A minibinder against a Microvirga HPt domain-containing protein

Our starting design is an 84-residue helical minibinder that lays its second and third helices against a largely helical, acidic face of its target, an HPt domain-containing protein from Microvirga. All the structures and outcomes here are model predictions, and experiments might tell a different story.

The target, possibly one domain of the full protein: MKAELHEIATSGTAPSLAPSPLLVRVRAVMDTLDLDCRCRGKLDAALERFEALENRRQLRGLILDARHQAERIGALLELVGELDTVSTDETDLSVFQEIALLFEDIKAAATRGSEDMVRAAGLDLHGGQAA

The starting binder: MSFSSSERKRILLFLALYLLRAASNVDDPDFRRRVRRMVDYFLRNLDRDPDPDIDFAFRLLRIQFAMLRRRIRRQREREERERE

Structure prediction before any mutation:
Amino acid sequence: MKAELHEIATSGTAPSLAPSPLLVRVRAVMDTLDLDCRCRGKLDAALERFEALENRRQLRGLILDARHQAERIGALLELVGELDTVSTDETDLSVFQEIALLFEDIKAAATRGSEDMVRAAGLDLHGGQAA
Amino acid sequence: MSFSSSERKRILLFLALYLLRAASNVDDPDFRRRVRRMVDYFLRNLDRDPDPDIDFAFRLLRIQFAMLRRRIRRQREREERERE
């Protein structure tokens, strides 16, 4: 148990693909210190817990932003409903430009939501799993 | 002269309430309902952290005002035809 925990802590100093920049610098400083095995093991465990909490906080932010983008799309689609009253005899041609702007806003919100989900998929929430 | 975030929110609310009142004169209940839903969206989202939500809300209001103007013109045209 002691040797396994020490090796896990030592071999686990490499950051995952999405670690906090602060945690990367903290682990680099730990590598320069002459700590005994027990102090290093306790510090490694504490940093892993902190990293997991930070990754969950980041994930929550990404989910909430994606929900916000979905709400934006819903509001935009309500305005696009004006298209139901447009026919080939339309006399106010500016309505086409206005609806085009609504679709551009939908595209932007969808892009932001997709980026949020790509980032969320890249977060390492499980600790110790190899990338 | 730029407006503060608080001043911009007050202007947004004034314009949203004006839009609601003006839309009450449109004889399309679906249009009136869509305007109300948009104002509800603005009220739910005014205090979000990013200022871009305020700019987004102003852009939607401008578009909704353009659509209101179109609706008023169409209603006048329809009323004119029905009198003939």

In the middle of the interface, binder M38, F56, L60 and I63 cover a hydrophobic patch formed by target L76, L79 and L102, with binder Y41 alongside. Around them, binder arginines pair with target carboxylates, including E78, E82, E98 and D105. Each variant is built on, and compared with, the best design so far, which we call the template.

We begin on the binder's second helix with R37N, which is expected to enhance affinity. The arginine forms a salt bridge with target E78, while the asparagine hydrogen-bonds to that glutamate and rests against it. A short amide may fit this spot better than a long, flexible side chain. N37 joins the template.

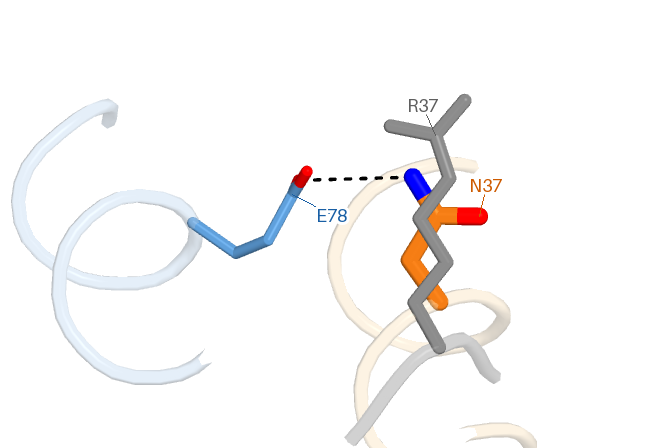
R37N beside target E78, with the old side chain in gray, the new one in orange and target residues in blue. Here and below, any dashes link polar atoms that lie close in one sampled model; some don't hold up in repeat predictions, and the text doesn't count them.

E77D, on the third helix, leaves predicted affinity about the same. The glutamate hydrogen-bonds to T91 in a target loop, and the shorter aspartate makes no lasting contact. That bond seems to be worth little, and the template keeps E77.

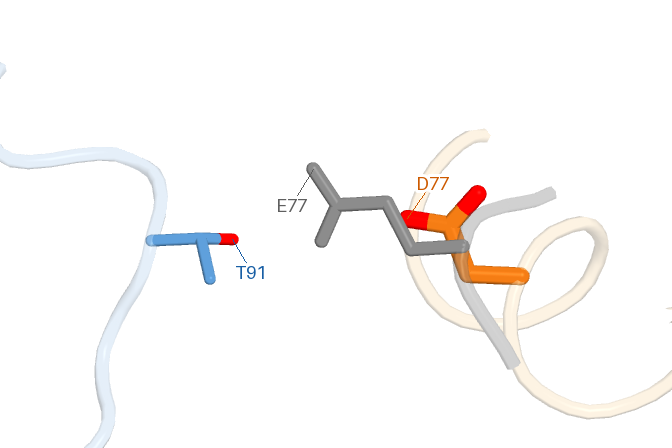
E77D, shown with target T91.

Back on the second helix, M38V is expected to reduce affinity sharply. Methionine lies against target L79, but with valine the model finds no reliable binding arrangement. Valine is shorter, branches close to the backbone and is less at home in a helix, so either reach or helix stability could be at fault.

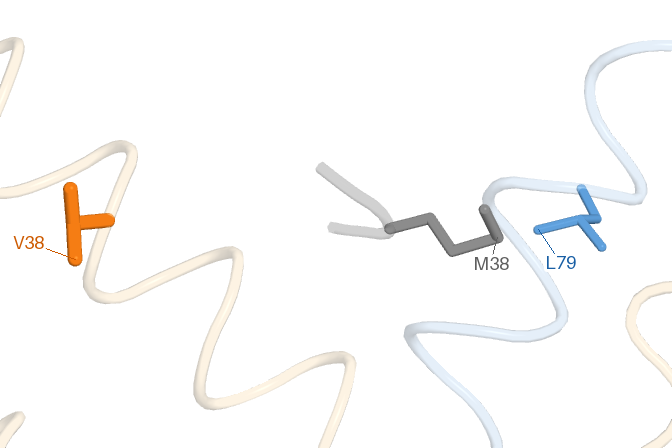
M38V overlaid on the template's pose, next to target L79.

For F56L, on the third helix, we expect reduced affinity. The phenylalanine ring sits against target R72 and L76. Leucine keeps R72 and touches D105 but loses L76. Elsewhere, binder N37 lets go of target E78, and binder R44 gains a salt bridge to target E71. The broad ring probably fills this space more completely, and it stays.

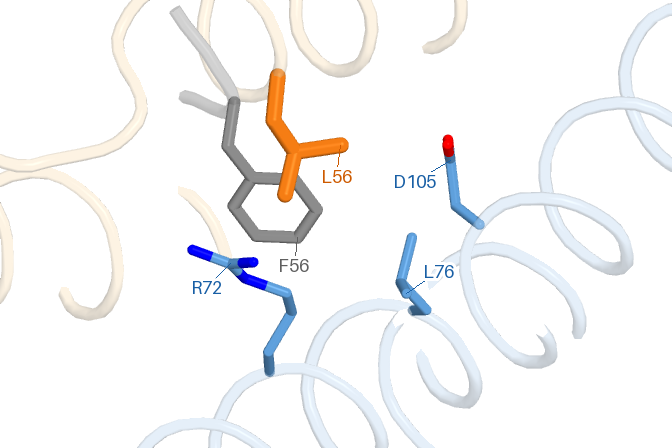
F56L among target R72, L76 and D105.

Farther along that helix, R73L should make little difference to predicted affinity. The arginine's salt bridge to target D92 disappears, and leucine finds no steady partner. Exposed ion pairs often contribute little because water competes for both charges, which may be the case here.

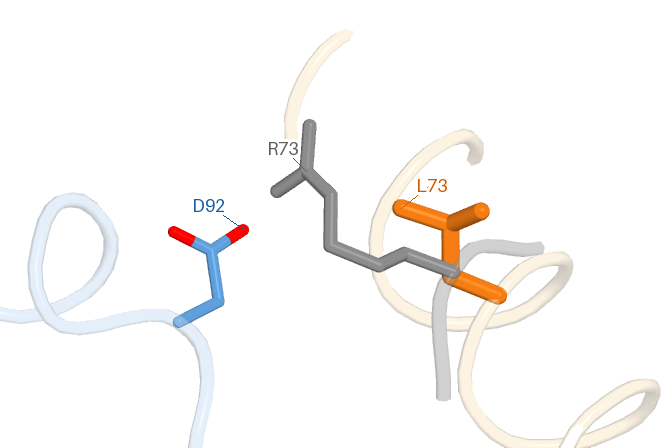
R73L, shown with target D92.

Next door, R74F is also expected to leave affinity essentially unchanged. Arginine donates a hydrogen bond to the backbone of target T85, whereas the ring settles on nothing. That bond appears dispensable, and the template stays as it is.

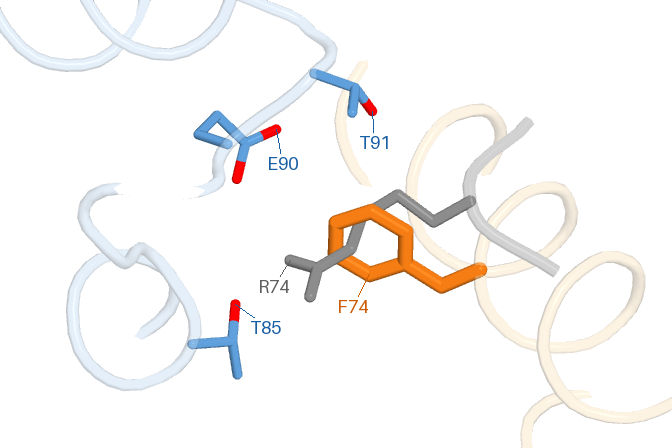
R74F near target T85, E90 and T91.

With R73Y, predicted affinity again holds level. Like leucine, tyrosine gives up the salt bridge to target D92 without replacing it, which strengthens the inference that this position contributes little.

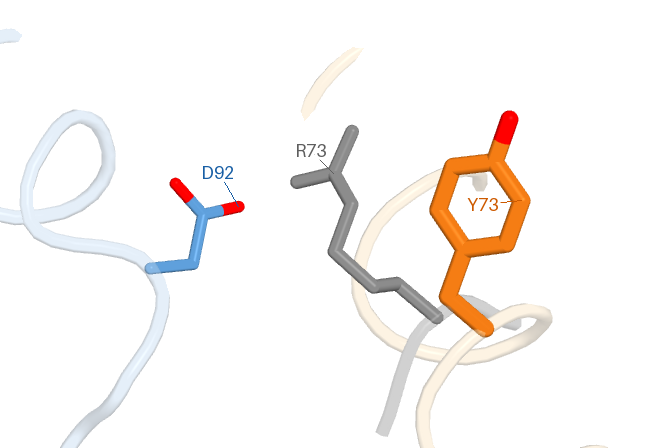
R73Y, shown with target D92.

L60I, in the middle of the third helix, is expected to be neutral for affinity. Leucine touches target L76 and L79, and isoleucine only L76. The second helix adjusts as well: binder R34 and M38 pick up target L79 and A75, respectively, and binder Y41 hydrogen-bonds to target R72, while some contacts with target E78 fade. These gains and losses may cancel. We keep L60.

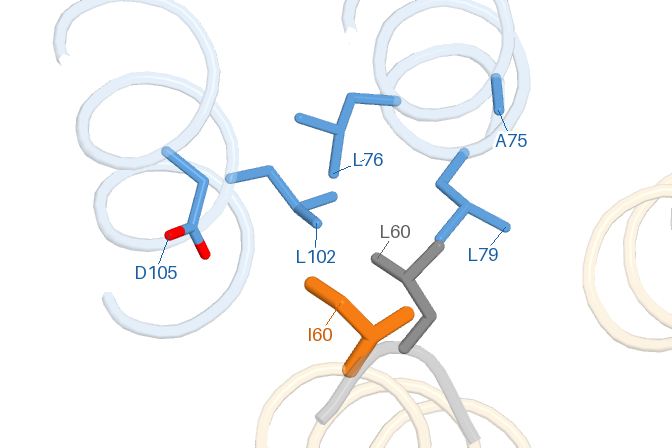
L60I surrounded by target A75, L76, L79, L102 and D105.

Its neighbor's change, R59H, produces no clear shift in predicted affinity. Arginine pairs with target D105 but also sits near the like charge of target R72. Histidine hydrogen-bonds to D105 and avoids that repulsion, though binder L60 slips off target L76. It looks like an even trade, and R59 remains.

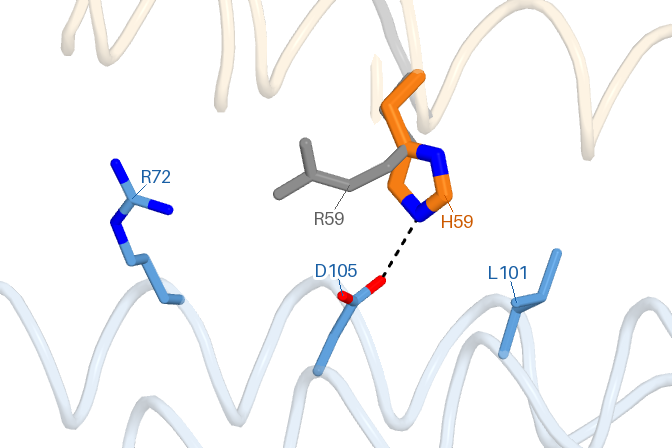
R59H with target R72, L101 and D105.

R71Y, on the third helix, is expected to reduce affinity by a wide margin. A salt bridge to target E82 gives way to a ring pressed against E82 and T85. Binder M38 gains target A75, but binder R34 and R74 lose hydrogen bonds to the target backbone, and binder A66 parts from target E98. A bulky ring may unsettle this polar corner.

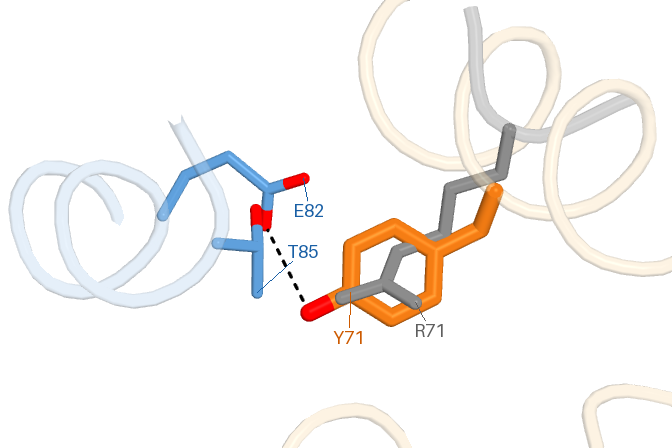
R71Y beside target E82 and T85.

At the same position, R71Q is expected to enhance affinity. Glutamine replaces the salt bridge with hydrogen bonds to target E82 and T85, and also nestles against E82. Binder R74 loses its backbone bond to T85 here too, so neither that loss nor the missing charge is likely to explain the tyrosine result. A slim amide able to bond with both target residues seems the better fit. The template now carries R37N/R71Q.

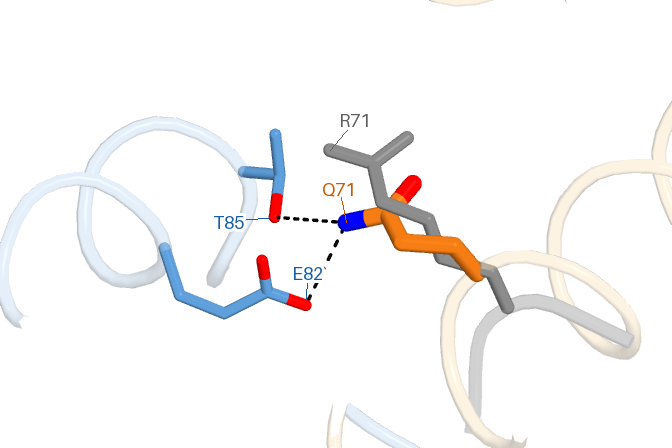
R71Q beside target E82 and T85.

On the second helix, R34E brings a large expected reduction in affinity. Arginine lies over target G81 and forms a salt bridge with E82, whereas the glutamate variant has no dependable placement on the target. It removes that pairing and puts a negative charge by an acidic surface, and this variant cannot separate those effects.

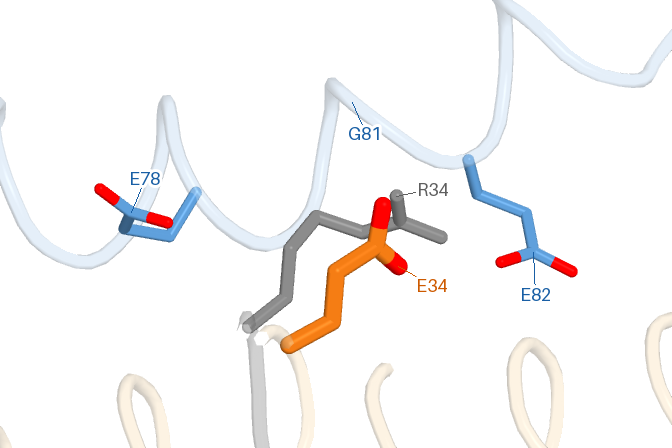
R34E overlaid on the template's pose, near target E78, G81 and E82.

Y41Q, on the same helix, is likewise expected to reduce affinity greatly. Tyrosine spreads across target E71, R72 and A75, and with glutamine the model cannot settle on a complex. A flat ring can cover a small alanine and the aliphatic stems of charged neighbors, something a narrow amide probably cannot do.

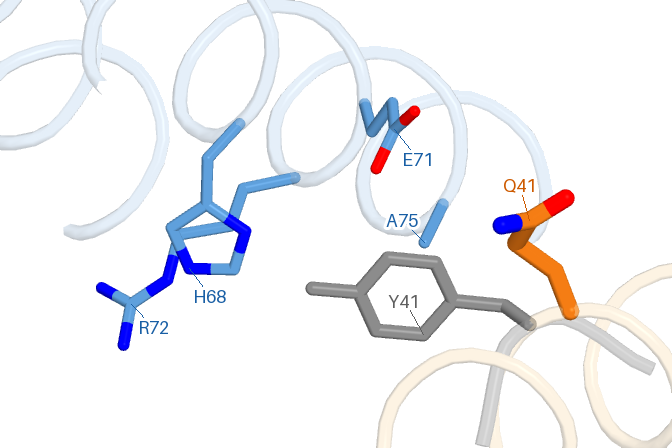
Y41Q overlaid on the template's pose, with target H68, E71, R72 and A75.

With R62M, on the third helix, predicted affinity falls steeply. The salt bridge to target E98 is gone and methionine makes no stable contact, while in the binder's loop R48 loses its hydrogen bond to target H68. Unlike the pair at position 73, this one borders the hydrophobic core, which may be why it matters more.

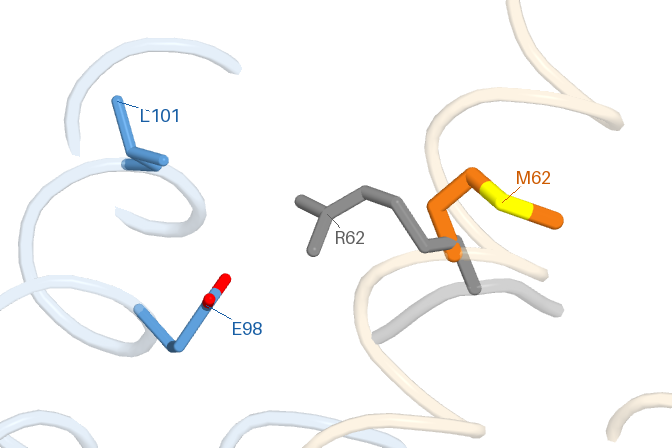
R62M near target E98 and L101.

The adjacent change, I63L, is expected to reduce affinity. Isoleucine touches target L79, E98 and L102. Leucine retains the last two but misses L79, and binder L60 loses L79 as well. The two side chains are the same size, so the position of the branch appears to matter.

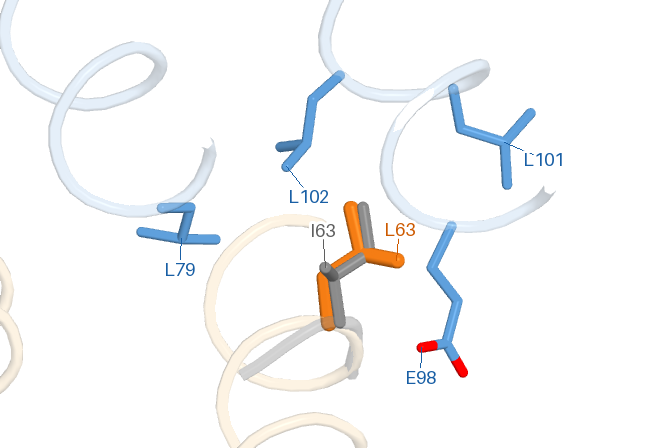
I63L among target L79, E98, L101 and L102.

N37R restores the original residue on the second helix, now with Q71 present, and is expected to reduce affinity. Arginine still touches target E78, exchanging the amide's hydrogen bond for a salt bridge, and binder M67 gains target V95. The contacts alone do not explain the decline, but the preference for asparagine holds in both backgrounds, so N37 stays.

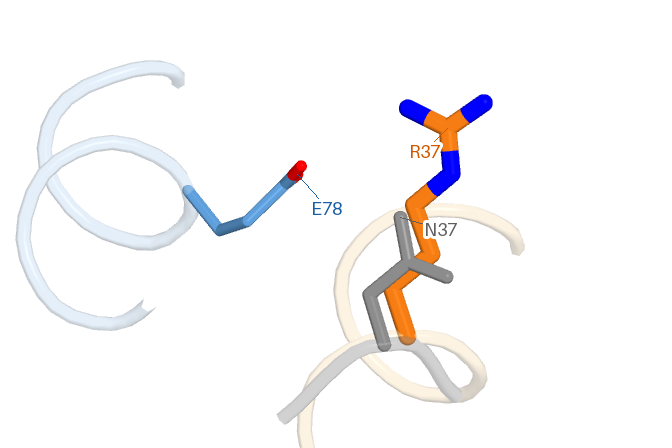
N37R beside target E78.

For R70H, on the third helix, the expected reduction in affinity is large. Arginine forms salt bridges with target E82 and E90, hydrogen-bonds to the side chain and backbone of T85, and leans on D92 and V95. Histidine keeps only V95. Binder I63 and Q71 also lose some packing, and new contacts from binder F31, R33 and R34 do not compensate. Histidine presumably lacks the reach and charge to tie the target's helix and loop together.

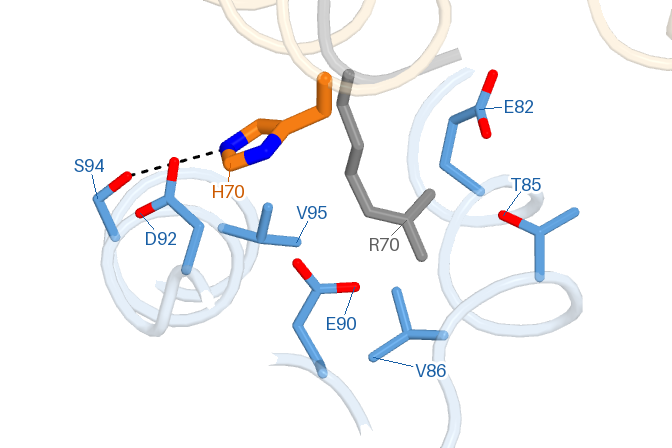
R70H with target E82, T85, V86, E90, D92, S94 and V95.

E77Y, near the end of that helix, has no appreciable effect on predicted affinity. In this template the glutamate only grazes target T91, and tyrosine makes no persistent contact. As with aspartate, the position appears to lie at the fringe of the interface.

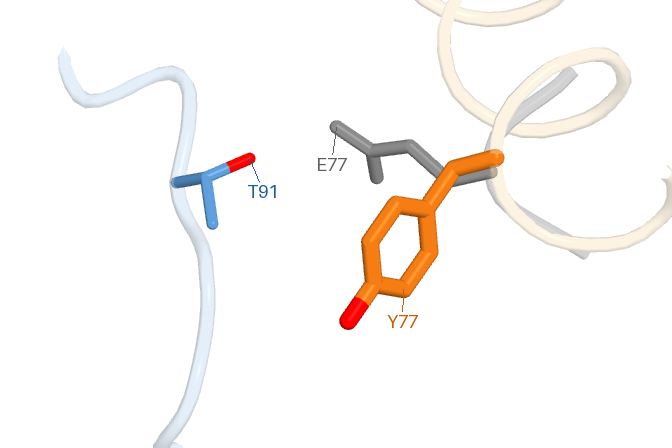
E77Y, shown with target T91.

R34A, on the second helix, is expected to reduce affinity severely. Alanine cannot reproduce arginine's salt bridge to target E82 or its reach over G81, and no trustworthy complex emerges. Since alanine adds no negative charge, repulsion is not needed to explain the glutamate result. Losing the arginine seems to be enough.

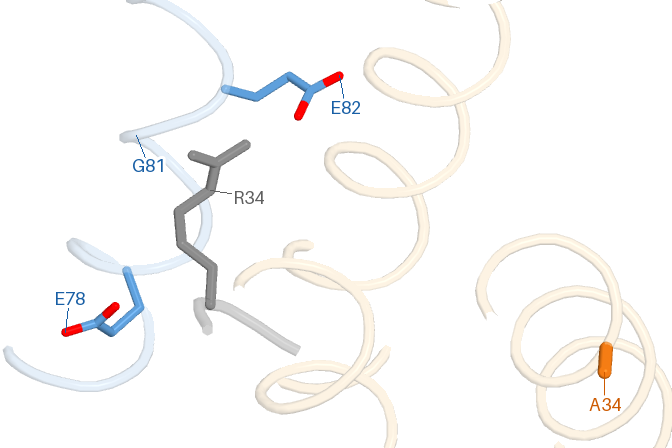
R34A overlaid on the template's pose, near target E78, G81 and E82.

The best design overall is therefore R37N/R71Q. It is expected to bind much more strongly than the starting design, and its interface is modelled with confidence.

Its sequence: MSFSSSERKRILLFLALYLLRAASNVDDPDFRRRVRNMVDYFLRNLDRDPDPDIDFAFRLLRIQFAMLRRQIRRQREREERERE

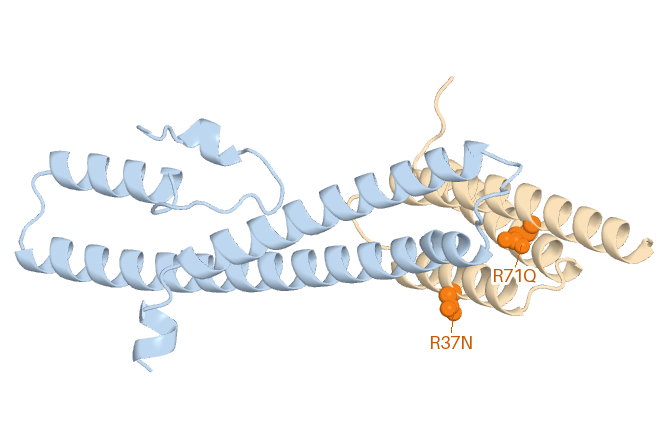
The whole final complex, with the target in pale blue, the binder in pale orange and the side chains that differ from the start as orange spheres.

So what does this target want from a binder? The predictions favor a closely fitted hydrophobic center: methionine at binder position 38 and isoleucine at 63 against target L79, phenylalanine at 56 over target R72 and L76, and tyrosine at 41 across target E71, R72 and A75. Position 60 accepts leucine or isoleucine. Around that center, they favor arginines at binder positions 34, 62 and 70, reaching target E82, E98 and the E82-to-E90 region, respectively.

Yet an acidic face does not call for arginine everywhere. The predictions prefer neutral amides at binder positions 37 and 71, with asparagine bonding to target E78 and glutamine to target E82 and T85. Binder positions 59, 73, 74 and 77 tolerate the replacements tried, with no predicted gain. What the predictions suggest avoiding is shrinking the central side chains, reshaping I63, removing the arginines at 34, 62 or 70, or placing a bulky ring at 71.